Designing a minibinder against the manganese transport regulator

The target is the manganese transport regulator: MAGHFQEFEDEYLETMYEFYEDDASARVRTGDLAERLGVSPASATEMIQRLSAKGFIDYERYKGAKLTAKGLVHGQMMKRRHRLAEVLLDRIPFDGNMHETACRLEHAIDDDLEVALTVLLGDPQLDPSGRDIPKSGEHLEQRVKAFQQTHLELSNLKANESGTIQGILLSEALRSMINSSMNLGDVIVSHGEDRYSISGQEMLLSDAIAKSIIVQI

The starting binder is: GSVSLTDLIEEIIERKGDPSQLVILKILLTRFGRLLANDDDDDDEVEFVLQVLDDDGEIFERTIRVRRR

All structures and binding effects described here are predicted by computer; none is measured in a laboratory.

1. In the starting binder, our first baseline, Lys26 touches target Ile214, Phe32 meets target Arg91, Ile92 and Pro93, Leu50 touches target Leu169, and Arg67 forms a salt bridge with target Asp95. Does K26R/F32V/L50M/R67K enhance binding? Result: No, predicted binding is diminished. The binder shifts, Arg26 moves to target Leu120, and the other three positions largely disengage, which probably explains the loss.

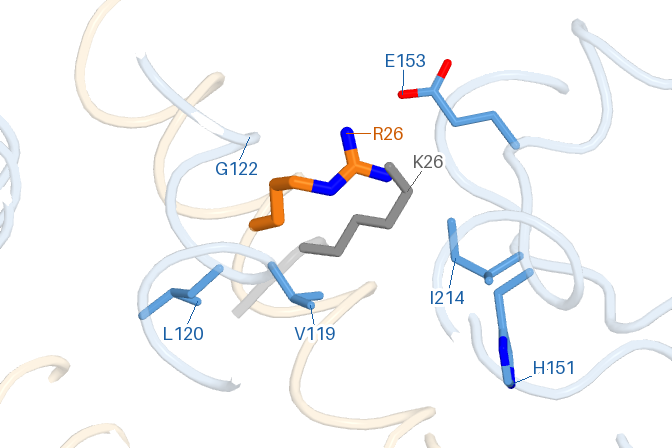
K26R near target Leu120 and Ile214, with the old side chain gray, the new one orange and target residues blue. In every panel, a dashed line is a polar contact in that particular model; some don't hold up in repeat predictions, and the text doesn't count them.

2. Binder Glu10 has no steady partner, while Leu50 rests on target Leu169. Does the E10F/L50V variant hold on more tightly? Result: Seemingly not; its predicted grip stays similar, and the baseline stands. Phe10 reaches target Thr101 and Leu105, but Val50 only grazes the target and binder Arg34 loses a hydrogen bond. Gains and losses may cancel.

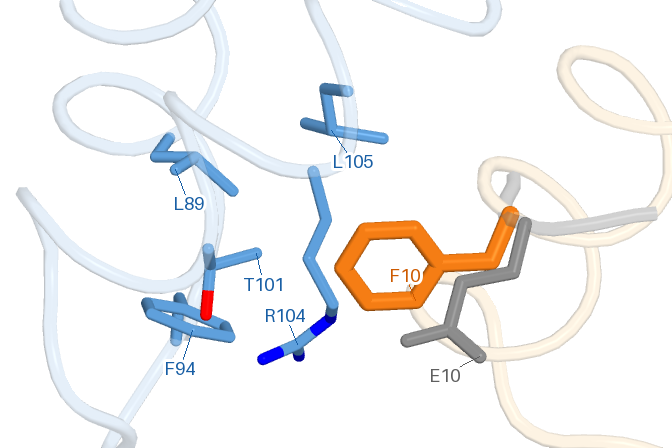
E10F with target Thr101, Arg104 and Leu105.

3. Binder Arg31 hydrogen-bonds to target Ser212, Phe32 lies against target Ile92, Leu53 meets target Gln166 and Leu184, and Ile64 grazes target Leu169. Does R31K/F32Y/L53A/I64N favour or disfavour binding? Result: It strongly disfavours predicted binding. The variant cannot be placed reliably on the target, so there are no new contacts to explain why.

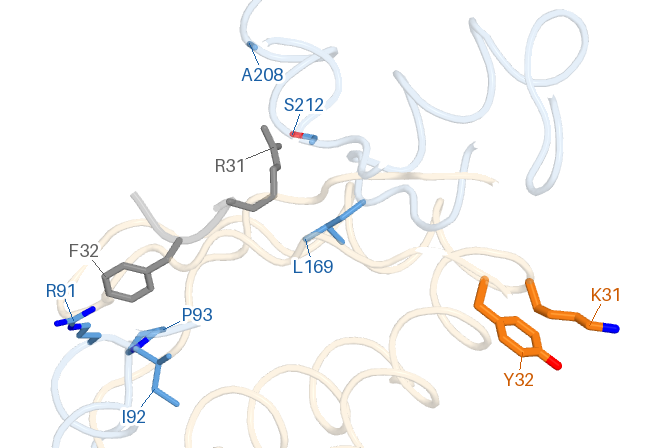
R31K/F32Y laid onto the baseline's pose, near target Ile92, Leu169 and Ser212.

4. Ile12, in the binder's first helix, makes no steady contact, and Lys26, in the second, touches target Ile214. Is binding enhanced by I12F/K26A? Result: Yes, predicted binding is enhanced, and this becomes the baseline. The binder repositions, with Ala26 on target Leu120, Phe12 brushing target Ala108, and Arg34 forming a salt bridge with target Glu153. A small nonpolar residue at 26 may let the helix settle better, though neither mutation is tested alone.

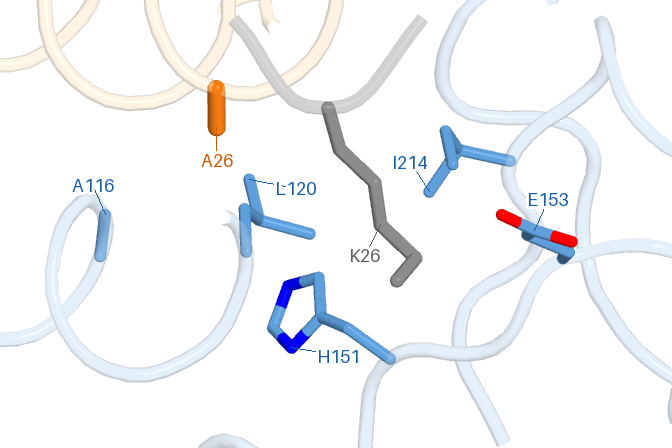
K26A with target Ala116, Leu120 and Ile214.

5. Binder Lys16 pairs with the opposite charge of target Glu7, Leu22 touches target Asp112 and Leu113, Thr30 grazes target Leu120, and Gln51 hydrogen-bonds to target Arg175. Does K16F/L22F/T30S/Q51I tighten the hold? Result: Seemingly not; the modelled grip loosens greatly. Phe22 and Ser30 touch target Leu113 and Leu120 respectively, but Phe16 disengages. Ile51 keeps its backbone bond to target Ile168 while losing the bond to Arg175. Giving up these polar interactions is a plausible cost.

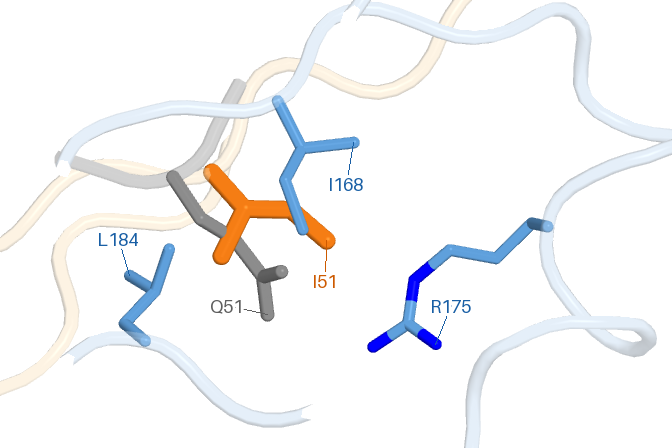
Q51I with target Ile168, Arg175 and Leu184.

6. Binder Ala26 sits on target Leu120, and Phe32 spans target Ile92, Pro93 and Leu169. Is A26Q/F32L favourable or unfavourable for binding? Result: It is predicted to be unfavourable. Gln26 still meets Leu120, but Leu32 only skims Leu169, and the shifted binder loses first-helix contacts with target Arg104 and Leu105. Either added bulk at 26 or the missing ring at 32 could be responsible.

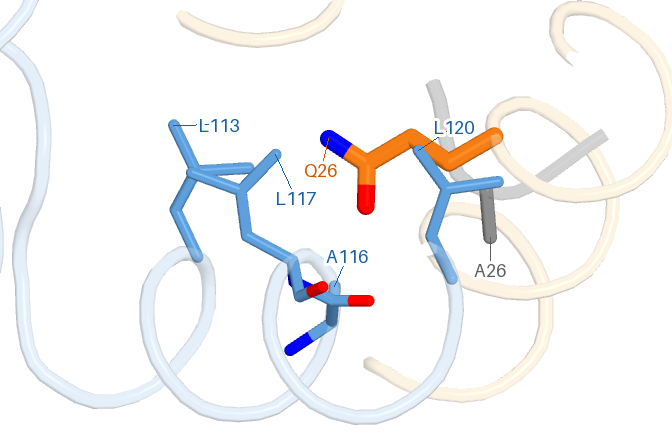
A26Q with target Ala116, Leu117 and Leu120.

7. Binder Thr6 hydrogen-bonds to target Asp95, and Leu50 contacts target Leu169. Does T6W/L50M enhance binding? Result: No, computed binding is diminished. Trp6 finds target Leu89 and Ile92, and Met50 keeps its partner, but the hydrogen bond goes, as does binder Glu10's salt bridge to target Arg104. The bulky tryptophan may unsettle the first helix.

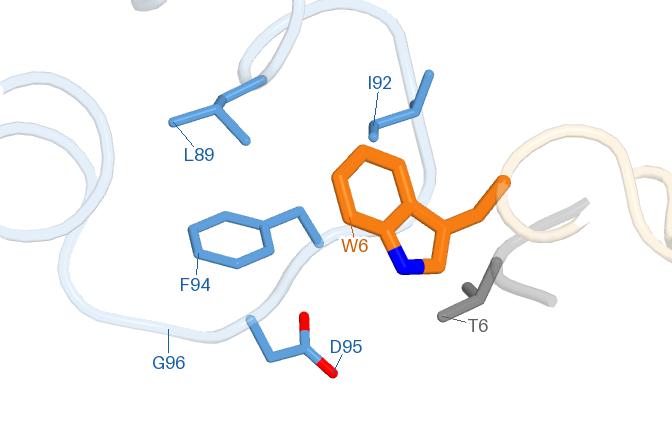
T6W with target Leu89, Ile92 and Asp95.

8. Binder Leu5 touches target Ile92 and Pro93, Arg34 pairs with target Glu153, Phe48 covers target Leu170 and Ser171, and Leu53 meets target Gln166 and Leu184. Does L5W/R34H/F48K/L53Y give a firmer hold? Result: Seemingly not; the expected grip is far looser. No dependable bound arrangement emerges, perhaps because both helices and a strand are disturbed together.

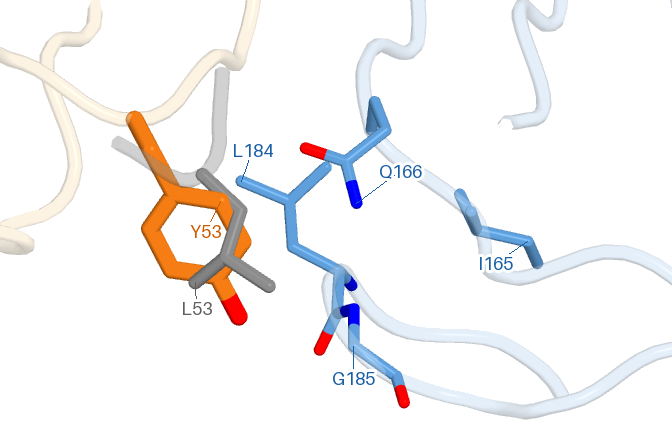
L53Y with target Gln166 and Leu184.

9. In the binder's second helix, Ile27 contacts target Gly167, Leu169 and Ile214, while Leu29 contacts target Leu88, Leu120 and Leu121. Does I27L/L29I favour or disfavour binding? Result: It favours predicted binding and becomes the baseline. Ile29 keeps the same partners, Leu27 adds target Ile168, and binder Val23 gains target Gln166 and Ile214. Both mutations change branching without changing size, suggesting a better fit to these hydrophobic surfaces.

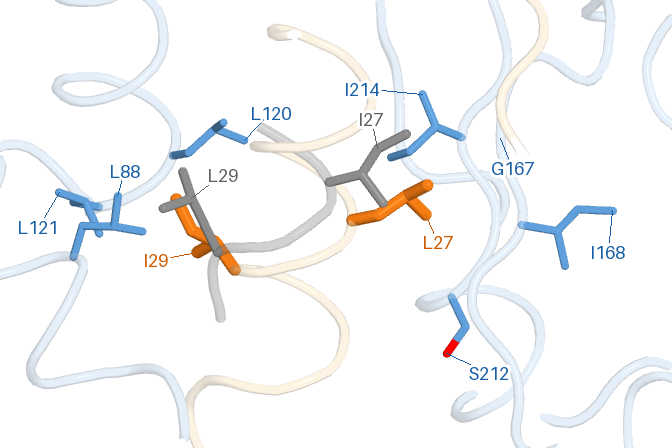
I27L/L29I with target Leu88, Leu120, Ile168 and Ile214.

10. Binder Phe12 touches target Leu105 and Leu113, Lys16 meets target Ala108, Leu28 grazes target Ile92 and Leu169, and Arg31 bonds to target Ser212. Is binding enhanced by F12Y/K16L/L28F/R31N? Result: No, predicted binding is sharply diminished. Leu16, Phe28 and Asn31 preserve those contacts, but Tyr12 leaves both leucines, possibly because its hydroxyl suits them poorly. Binder Thr30 also loses its bond to the backbone of target Lys211. These changes only partly explain so large a drop.

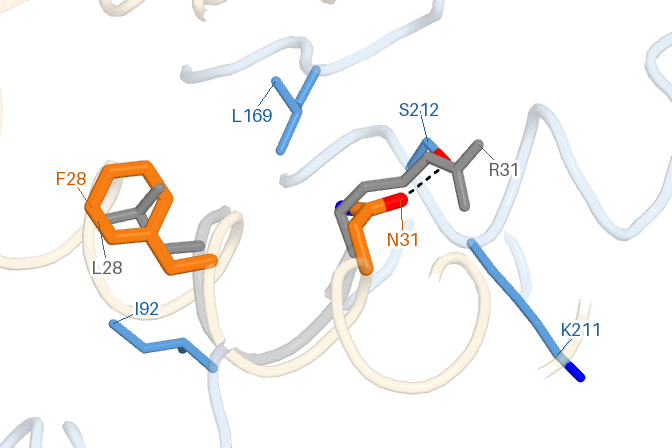
L28F/R31N with target Ile92, Leu169 and Ser212.

11. Binder Ile13 rests on target Arg104 and Leu105, Ala26 on target Leu120 and Ile214, and Leu50 on target Leu169, while Val52 skims the area around target Gly167. Does the I13T/A26L/L50A/V52I variant cling more tightly? Result: Seemingly not; its computed grip loosens markedly. Thr13 disengages, Leu26 keeps only Leu120, Ala50 hardly reaches the target, and Ile52 changes little. Lost hydrophobic packing is the likely cause.

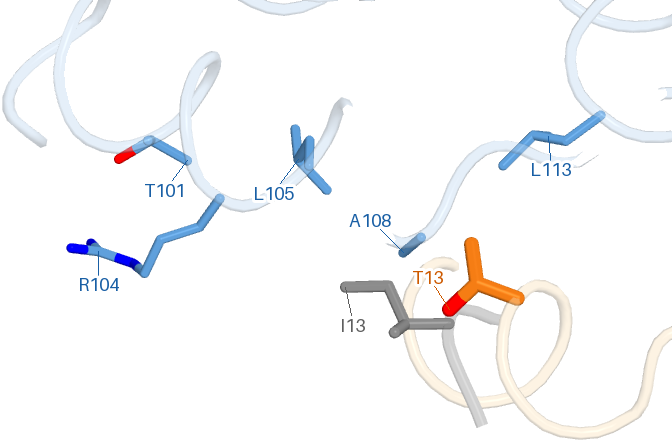
I13T with target Arg104 and Leu105.

12. Binder Leu28 lightly contacts target Ile92 and Leu169, and Leu36 lies on target Ile92 and Pro93. Does L28F/L36F help or hinder binding? Result: It hinders predicted binding. Phe36 retains only Pro93. Phe28 gains target Gly167, Ile168, Leu169 and Ile214, but binder Gln21 and Val23 lose contacts, so the ring may win its place at its neighbours' expense.

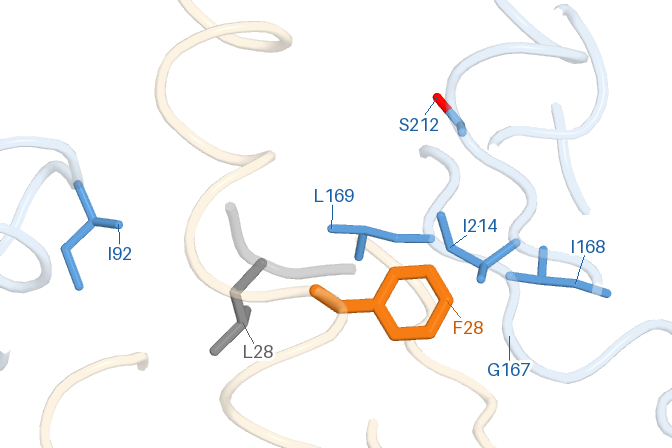
L28F with target Gly167, Ile168, Leu169 and Ile214.

13. Binder Ile29 nestles among target Leu88, Leu120 and Leu121, and Phe32 meets target Ile92, Pro93 and Leu169. Does I29A/F32H enhance binding? Result: No, modelled binding is greatly diminished. The binder moves, Ala29 leaves the leucine cluster, and His32 ends up on target Ser212. A smaller residue and a more polar one probably cover these oily patches poorly.

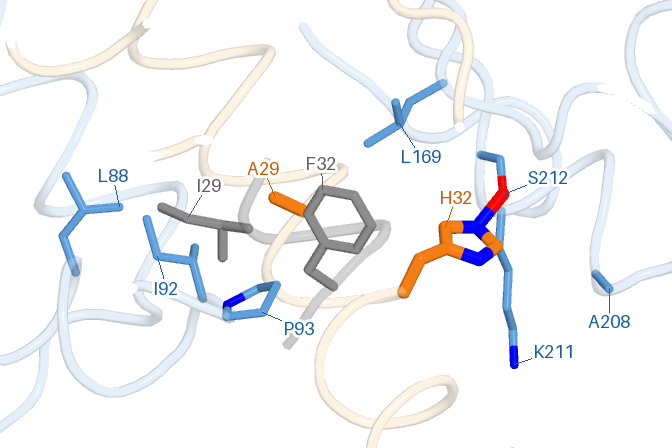
I29A/F32H with target Leu88, Ile92, Leu169 and Ser212.

14. Binder Ile13 touches target Arg104 and Leu105, Thr30 meets target Glu153 and Lys211, Gly33 grazes target Arg91, and Ala37 has no steady partner. Does I13F/T30R/G33I/A37D strengthen the hold? Result: Seemingly yes; the predicted grip tightens, making this the baseline. In a shifted pose, Phe13 fits among target Leu88, Leu105, Ile109 and Leu113, and Phe12 gains target Ala116 and Leu117. Arg30 hydrogen-bonds to the backbone of target Val119, Ile33 reaches target Ile92, and Asp37 stays free. Broader hydrophobic packing plausibly outweighs binder Thr6's lost hydrogen bond, though no single mutation can take the credit.

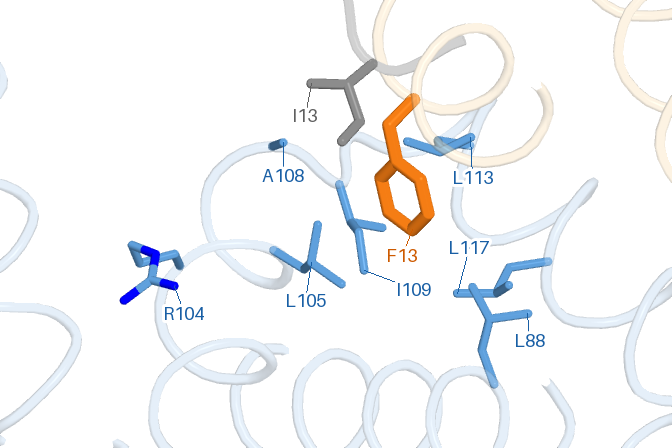
I13F with target Leu88, Leu105, Ile109 and Leu113.

15. Binder Arg31 hydrogen-bonds to target Ser212 and the backbone of target Ala208, while Gln51 bonds to target Arg175 and touches target Leu184. Does R31Y/Q51R favour or disfavour binding? Result: It heavily disfavours predicted binding. Tyr31 rests on target Leu169 and Ser212 without either hydrogen bond, and Arg51 keeps only the backbone bond to target Ile168. The lost bonds probably matter, and target Arg175 may repel the new arginine.

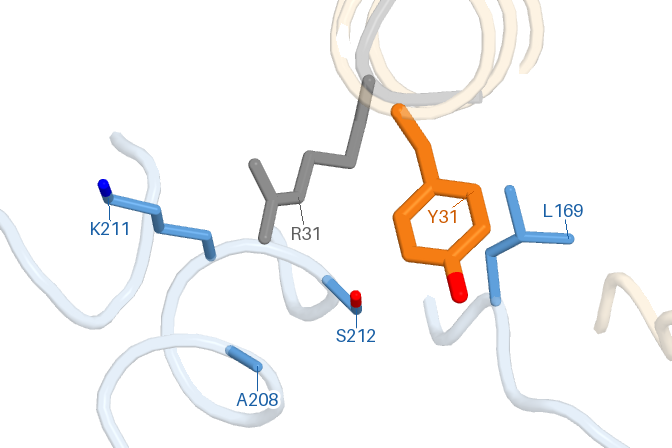
R31Y with target Leu169, Ala208 and Ser212.

The best design comes from step 14, carries I12F/I13F/K26A/I27L/L29I/T30R/G33I/A37D, and is predicted to bind far better than the start: GSVSLTDLIEEFFERKGDPSQLVILALLIRRFIRLLDNDDDDDDEVEFVLQVLDDDGEIFERTIRVRRR

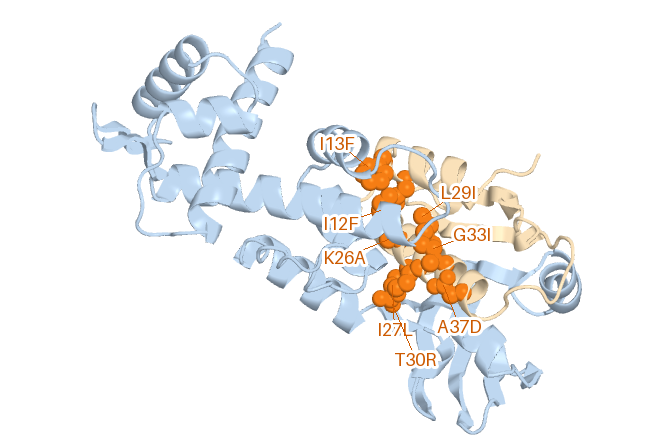
The final complex, with the target pale blue, the binder pale orange and side chains that differ from the start as orange spheres.

What, then, does this target want? The predictions favour hydrophobic helix faces: aromatic rings at binder positions 12 and 13 around target Leu113, a small residue at 26 against target Ala116 and Leu120, and branched aliphatic residues at 27, 28, 29 and 33 across target Ile214, Leu120 and Ile92. They also favour a binder strand whose residues 47, 49, 51 and 53 pair with the target backbone from Glu172 to Gln166, with binder Phe32, Phe48 and Leu50 gathered on target Leu169. Binder Arg30, Arg31 and Gln51 supply further hydrogen bonds.

Because the mutations come in groups, the warnings are inferences. The predictions argue against replacing binder Arg31, Phe32, Gln51 or Leu53, shrinking residue 13 or 29, and enlarging residue 26 or 28. A bulkier side chain is worth keeping only when its new contacts outweigh those lost elsewhere.